# Designing a minibinder against a Streptomyces recombinase family protein

The target was a recombinase family protein from Streptomyces, possibly a single domain of it.

Target sequence: MTEQVHGYMRAYPGTPDDEIEADQERMRAWAVGRGWELVEVHEETAEGSLAALDELVEALGRTGARSVLVPSFQHLGTNLVLQAHLVDHLLWTRGAEVHSVGAPR

Starting binder: MKEEEKEFFRRLFRVFGLSEEDFEALISSSGDFDEAWRRFKEIARSLLEGLVKAGVVSEEDARMIMELYEVRRRRFRRRNILQ

Folding the sequences together gives this model.
Amino acid sequence: MTEQVHGYMRAYPGTPDDEIEADQERMRAWAVGRGWELVEVHEETAEGSLAALDELVEALGRTGARSVLVPSFQHLGTNLVLQAHLVDHLLWTRGAEVHSVGAPR
Amino acid sequence: MKEEEKEFFRRLFRVFGLSEEDFEALISSSGDFDEAWRRFKEIARSLLEGLVKAGVVSEEDARMIMELYEVRRRRFRRRNILQ
């Protein structure tokens, strides 16, 4: 009954633990505010890796979730080209829409 | 080429902002999906190299984008095998 959603974020080496925790909490609070259940947050831990993105795509297939939360669009990439490709990838593979829970862009 | 296969490439062209005419040229010049895929990769690699030289994307980001295309192709082909 409750809409399930997934989170996606970058947590590269050197990122302060409190910054990671704040981003996780921001996504959780945003989901709660909509009556949604944040079932899992998928974290990229190495630059240049898409392992967490691959996990996210598989998890979306298992849950049927249609929404993905990010702390900001910069967690998809530091340039608009990469951001556009990742948003399109999630839409193409699973019909999932991406929501930024922080700044609008 | 099947309609689903054409739509696969149309979507990829749209992500880059490439024209419908460029898409039609790829489709009309390719005998099957695998040939169209090889040609698409050449187009995408060339465009990404230009964006890297212009400073719009990093080399690492360009590699990630090419990997996304490969993931998409593998998932598309897997679905067609199961059908």

Every structure and outcome here reflects a computational prediction, not a laboratory measurement.

## The loop beside target V81

Trial 1 made the change V56L in a binder loop, where valine only grazed target N79 and V81. The variant's interaction was predicted to lose strength against the template, the best design so far. It could not be placed reliably on the target, so no contacts explained the loss.

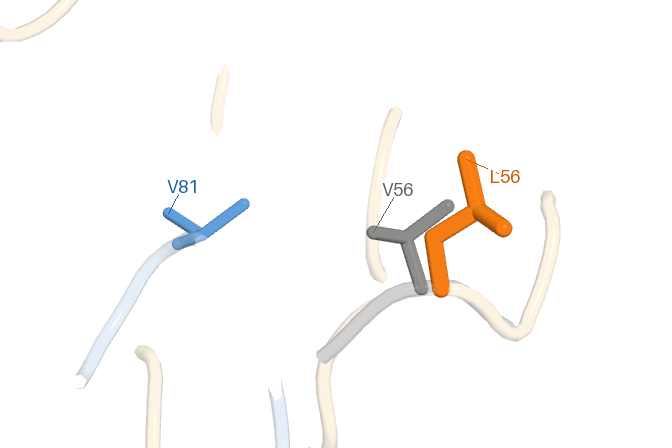
V56L near target V81, with the old side chain in gray, the new one in orange and target residues in blue. Here and below, any dashes link polar atoms that lie close in one sampled model; a bond that most other predictions lack is treated as absent in the text.

Trial 2 tested V57I at the next loop position, which rested against target V81. Predicted affinity improved greatly, and the variant became the template. Isoleucine kept the same partner. It retains valine's branched shape and adds a carbon, so it probably filled the space beside V81 more snugly.

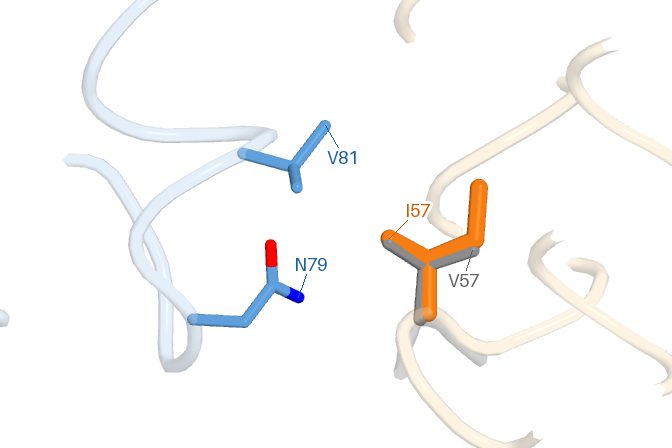
V57I with target N79 and V81.

## The surface from target L50 to W92

Trial 3 introduced R72Q in binder helix 4, where arginine formed a salt bridge with target D88 and lay against H89 and W92. The prediction came out better, and the change was carried forward. Glutamine stayed against W92 and hydrogen-bonded to H89, while binder E67 gained contact with target L50. A shorter, neutral amide may have suited this spot, particularly as binder R11 already offered D88 a positive charge.

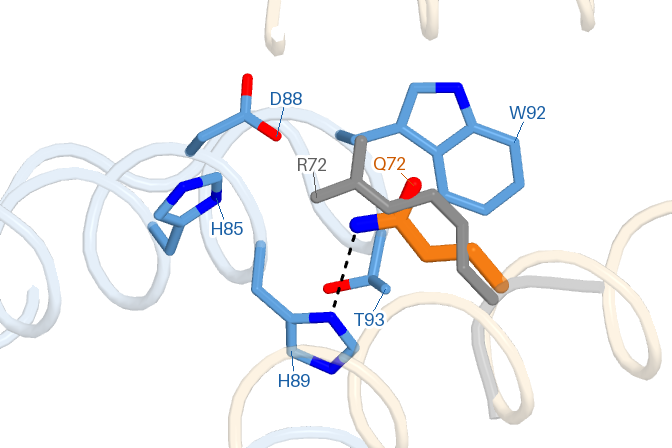
R72Q with target H85, D88, H89, W92 and T93.

Trial 4 tried L68F in helix 4, where leucine nestled among target L50, H85, L86 and H89. The modelled interaction was weaker than the template's. Phenylalanine kept L50 and H89 but otherwise met target L53, D54 and V57, and the binder shifted. Binder R11 left its salt bridge with target D88 for a position by T93 and the like-charged R94. Binder F8 lost target W92, and binder E60 lost target G48. The ring apparently fitted only by displacing the binder.

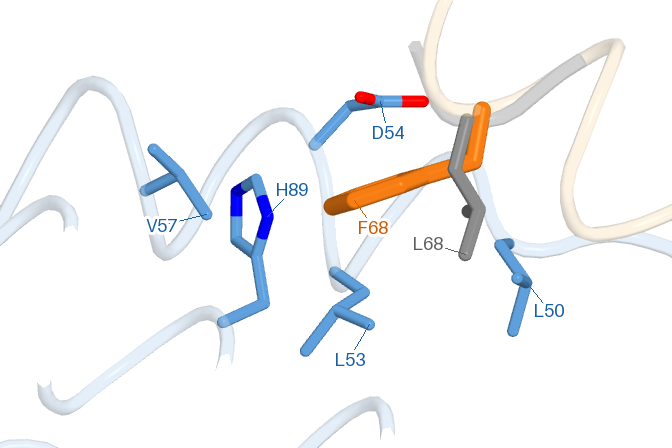
L68F with target L50, L53, D54, V57 and H89, the old binder overlaid on the new pose.

Trial 5 made F8L in helix 1, replacing a ring that lay against target W92. Computed affinity declined sharply. Leucine still reached W92, and binder V15 and I57 gained contacts with target H85 and N79, respectively. The likely cost was the aromatic pairing, since leucine offers tryptophan a smaller, less flat surface.

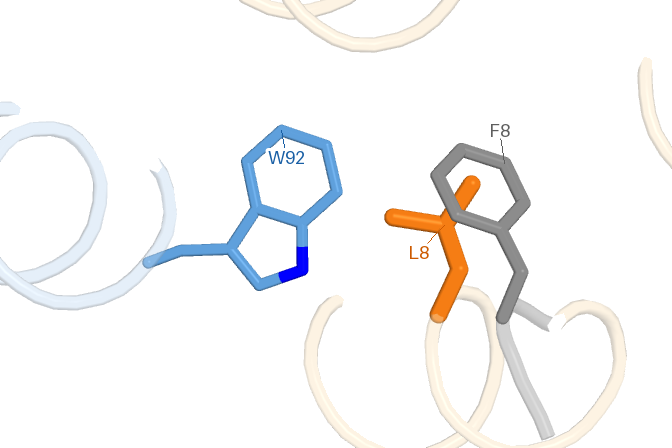
F8L with target W92.

## Around target L82 and H85

Trial 6 tested I65V in helix 4, where isoleucine touched target L82 and H85. Predicted binding was worse. Valine kept H85 but no longer reached L82, suggesting that the missing carbon had helped cover this hydrophobic residue.

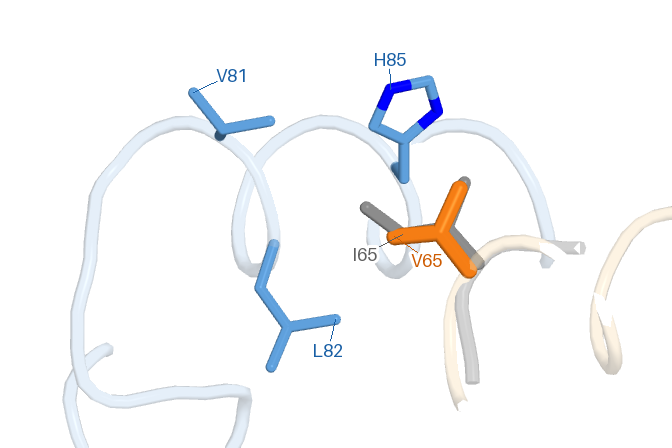
I65V with target V81, L82 and H85.

Trial 7 introduced D61W in helix 4, where aspartate hydrogen-bonded to target N79 and touched L82. The interaction was predicted to lose much of the template's strength. Tryptophan contacted target L50 and L82 but gave up the hydrogen bond. The backbone of binder V56 bonded to N79 instead, and binder E67 lost target L50. Added hydrophobic bulk seemed a poor substitute for a small polar partner to N79.

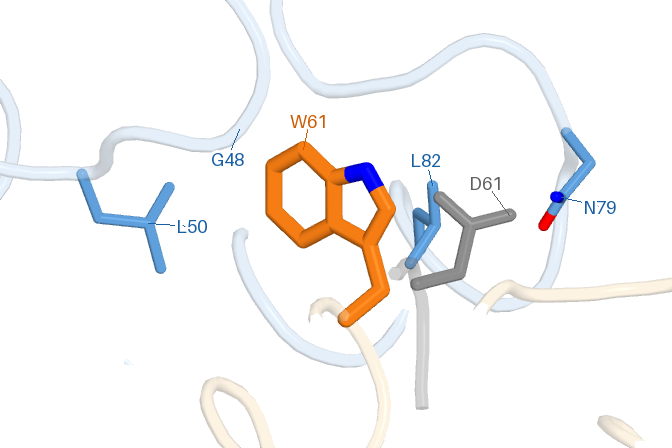
D61W with target G48, L50, N79 and L82.

Trial 8 made Y69F in helix 4, where tyrosine lay against target H85 and hydrogen-bonded to both H85 and D88. Expected affinity fell far below the template's. No dependable binding arrangement emerged. Because phenylalanine lacks only the hydroxyl, that group's hydrogen bonds were probably important in positioning the binder.

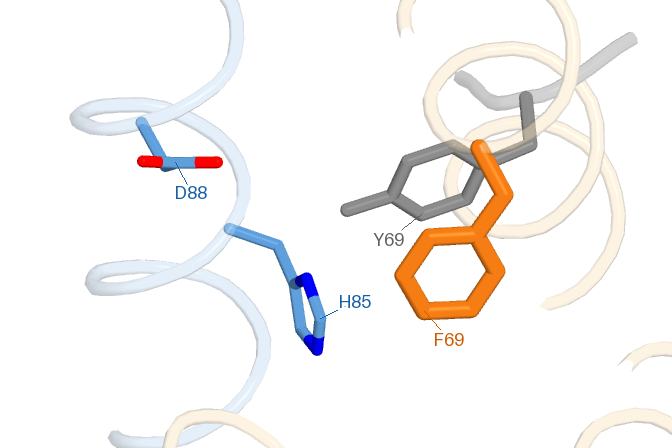
Y69F with target H85 and D88.

## The flanks near target D88 and L50

Trial 9 tried R11V in helix 1, where arginine formed a salt bridge with target D88 and leaned on W92. The predicted outcome was far worse. Valine touched target W92 and T93 but could not pair with D88. Binder R14 and V15 gained contacts, while binder F8, E67 and L68 lost target W92, L50 and H85, respectively. With R72 already replaced, removing R11 left D88 without a salt bridge to the binder, which plausibly unsettled the interface.

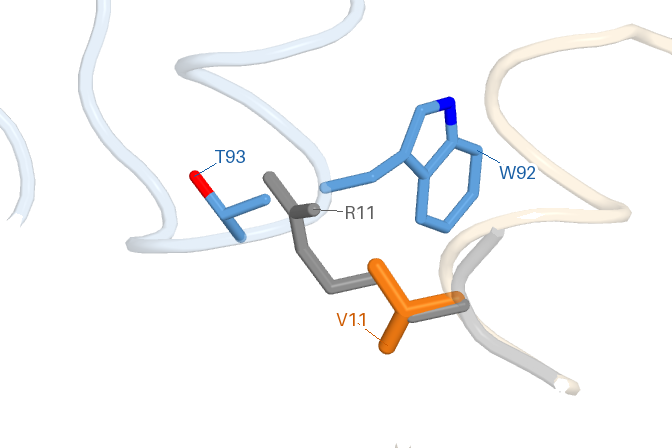
R11V with target W92 and T93, the old binder overlaid on the new pose.

Trial 10 tested M64T in helix 4, where methionine spanned target G48, L50 and L82. The modelled interaction weakened. Threonine kept both leucines, but neither it nor binder E60 reached G48. A short, branched side chain probably could not follow the target's loop as flexible methionine had.

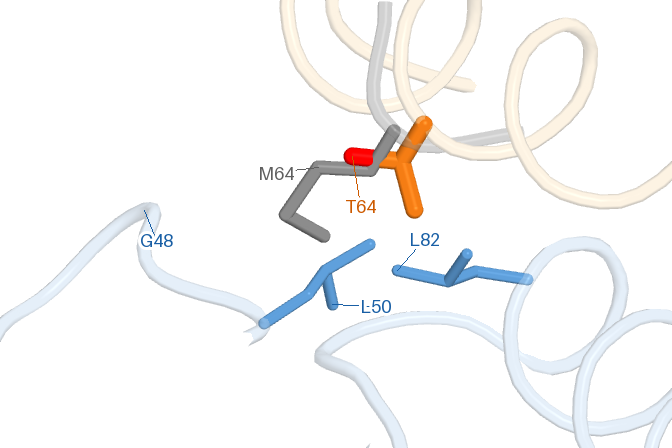
M64T with target G48, L50 and L82.

Trial 11 made E67F in helix 4, where glutamate lay against target L50. Predicted affinity dropped steeply. Phenylalanine retained L50 and added target D54. A nonpolar ring beside a carboxylate may have been unfavorable, although the contacts alone did not explain so large a decline.

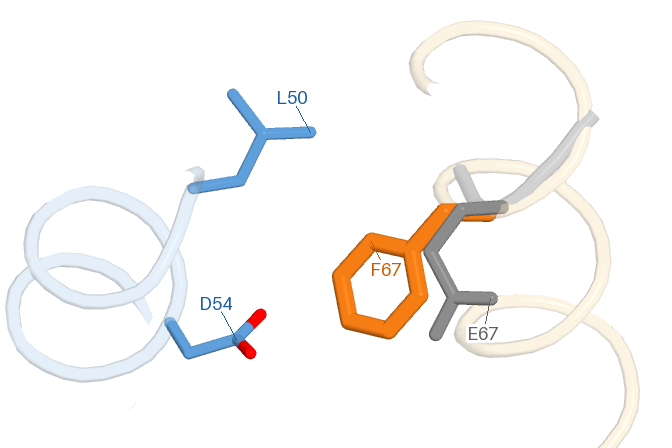
E67F with target L50 and D54.

## From target H85 to W92

Trial 12 introduced F16L in helix 1, where phenylalanine rested on target H85. The variant was predicted to bind better and became the template. Leucine scarcely reached H85, but binder V15 gained contact with it, while binder L51 met target V81 and binder I57 met target N79. The smaller side chain may have let its neighbors settle closer. However, the V15 and I57 contacts had also appeared with F8L, so they did not guarantee a gain.

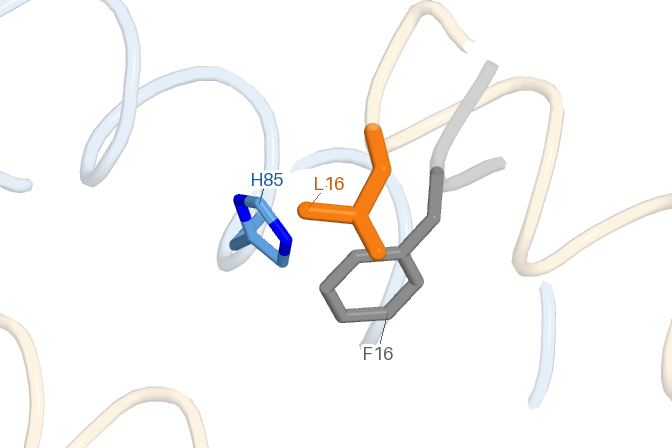
F16L with target H85.

Trial 13 tried L68T, replacing the helix 4 leucine that now touched target L50, H85 and H89. The interaction was predicted to be far weaker than the template's, and the binder's placement became uncertain. Threonine was probably too short and polar for this recess. Together with L68F, this suggested a need for a medium-sized hydrophobic side chain.

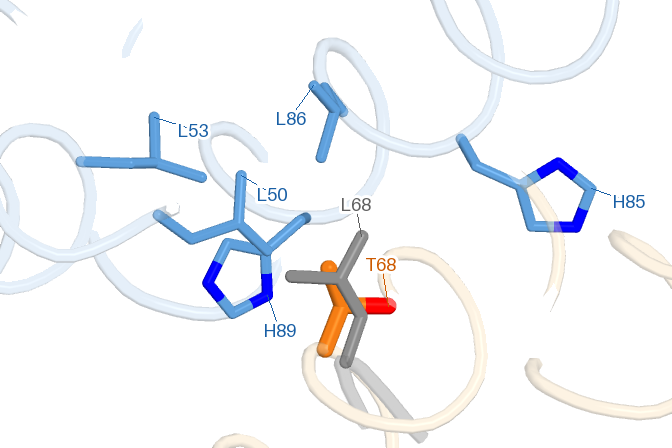
L68T with target L50, L53, H85, L86 and H89.

Trial 14 tested F76Y in helix 4, where phenylalanine just brushed target W92. Computed affinity stayed about level, and the template was retained. Tyrosine made fuller contact with W92, but that contact was probably too peripheral to matter.

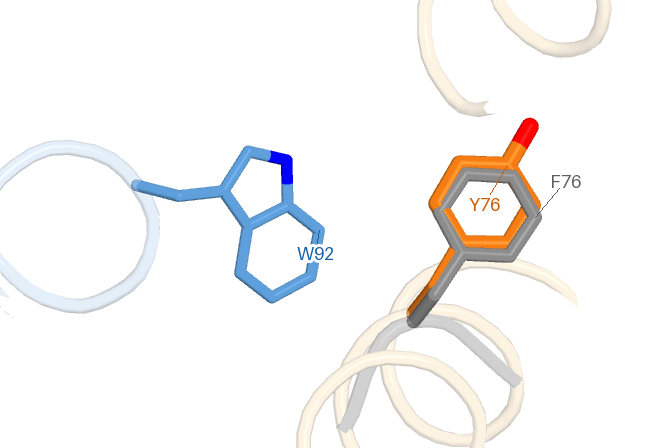
F76Y with target W92.

## The loop and helix 4 near target N79 and G48

Trial 15 made V56E, at the loop valine that lightly touched target N79 and V81. The prediction showed no real difference, and the change was not kept. Glutamate only skimmed N79, suggesting that this side chain contributed little directly. Why leucine had fared worse here, in an earlier template, remained unexplained.

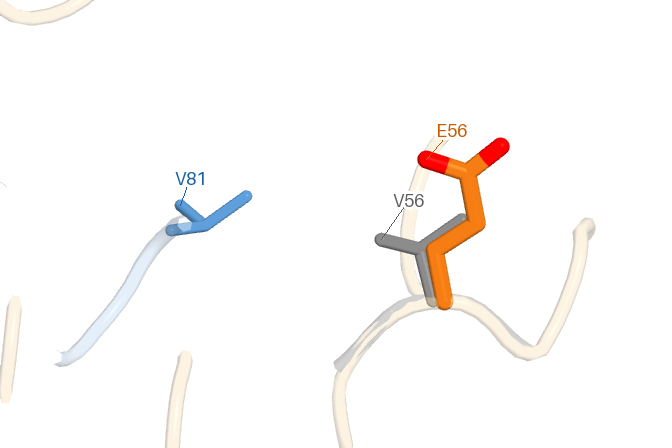
V56E near target V81.

Trial 16 introduced M64W, replacing the methionine that lay across target G48, L50 and L82. The modelled interaction lost a great deal of strength. Tryptophan kept L50 but turned toward target L53 and L86. Binder I57, E60 and D61 lost their packing against target N79, G48 and L82, respectively. The rigid ring probably pushed this end of the interface apart. Like threonine, it failed to preserve the contacts with G48.

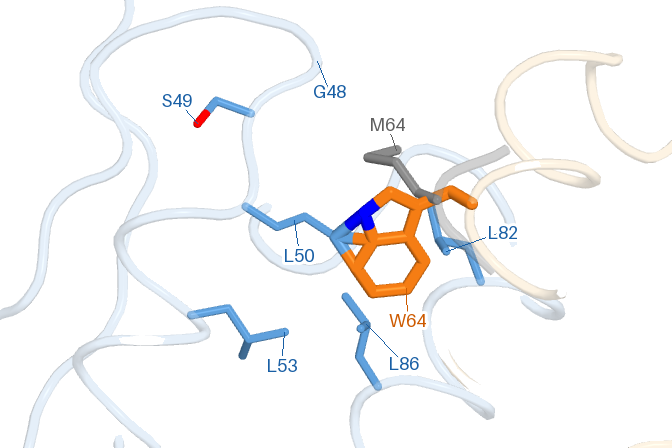
M64W with target G48, S49, L50, L53, L82 and L86.

## What this target wants from a binder

The best design carried F16L/V57I/R72Q. It was predicted to bind far better than the starting binder, with a confidently modelled interface.

Final binder: MKEEEKEFFRRLFRVLGLSEEDFEALISSSGDFDEAWRRFKEIARSLLEGLVKAGVISEEDARMIMELYEVQRRRFRRRNILQ

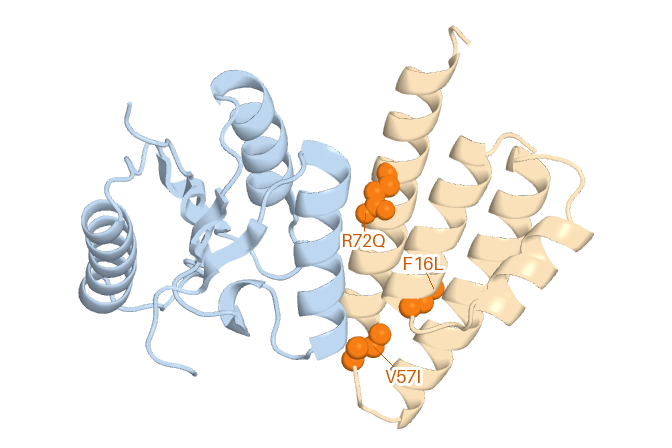
The final complex, with the target in pale blue, the binder in pale orange and side chains that differ from the start as orange spheres.

The predictions favored closely fitted hydrophobic side chains on the binder: I57 against target V81, flexible M64 across target G48, L50 and L82, I65 against target L82 and H85, and L68 among target L50, H85 and H89. Target W92 was better served by an aromatic ring at binder position 8, whereas leucine was preferred to phenylalanine at position 16.

They also favored specific polar partners: binder D61 for target N79, the hydroxyl of binder Y69 for target H85, positively charged binder R11 for target D88, and neutral binder Q72 for target H89.

The changes to avoid, by these predictions, were large rings at binder positions 61, 64, 67 and 68, shorter side chains at 64, 65 and 68, and removal of the polar groups at 11 and 69. The substitutions tried at the lightly engaged positions 56 and 76 offered no predicted gain.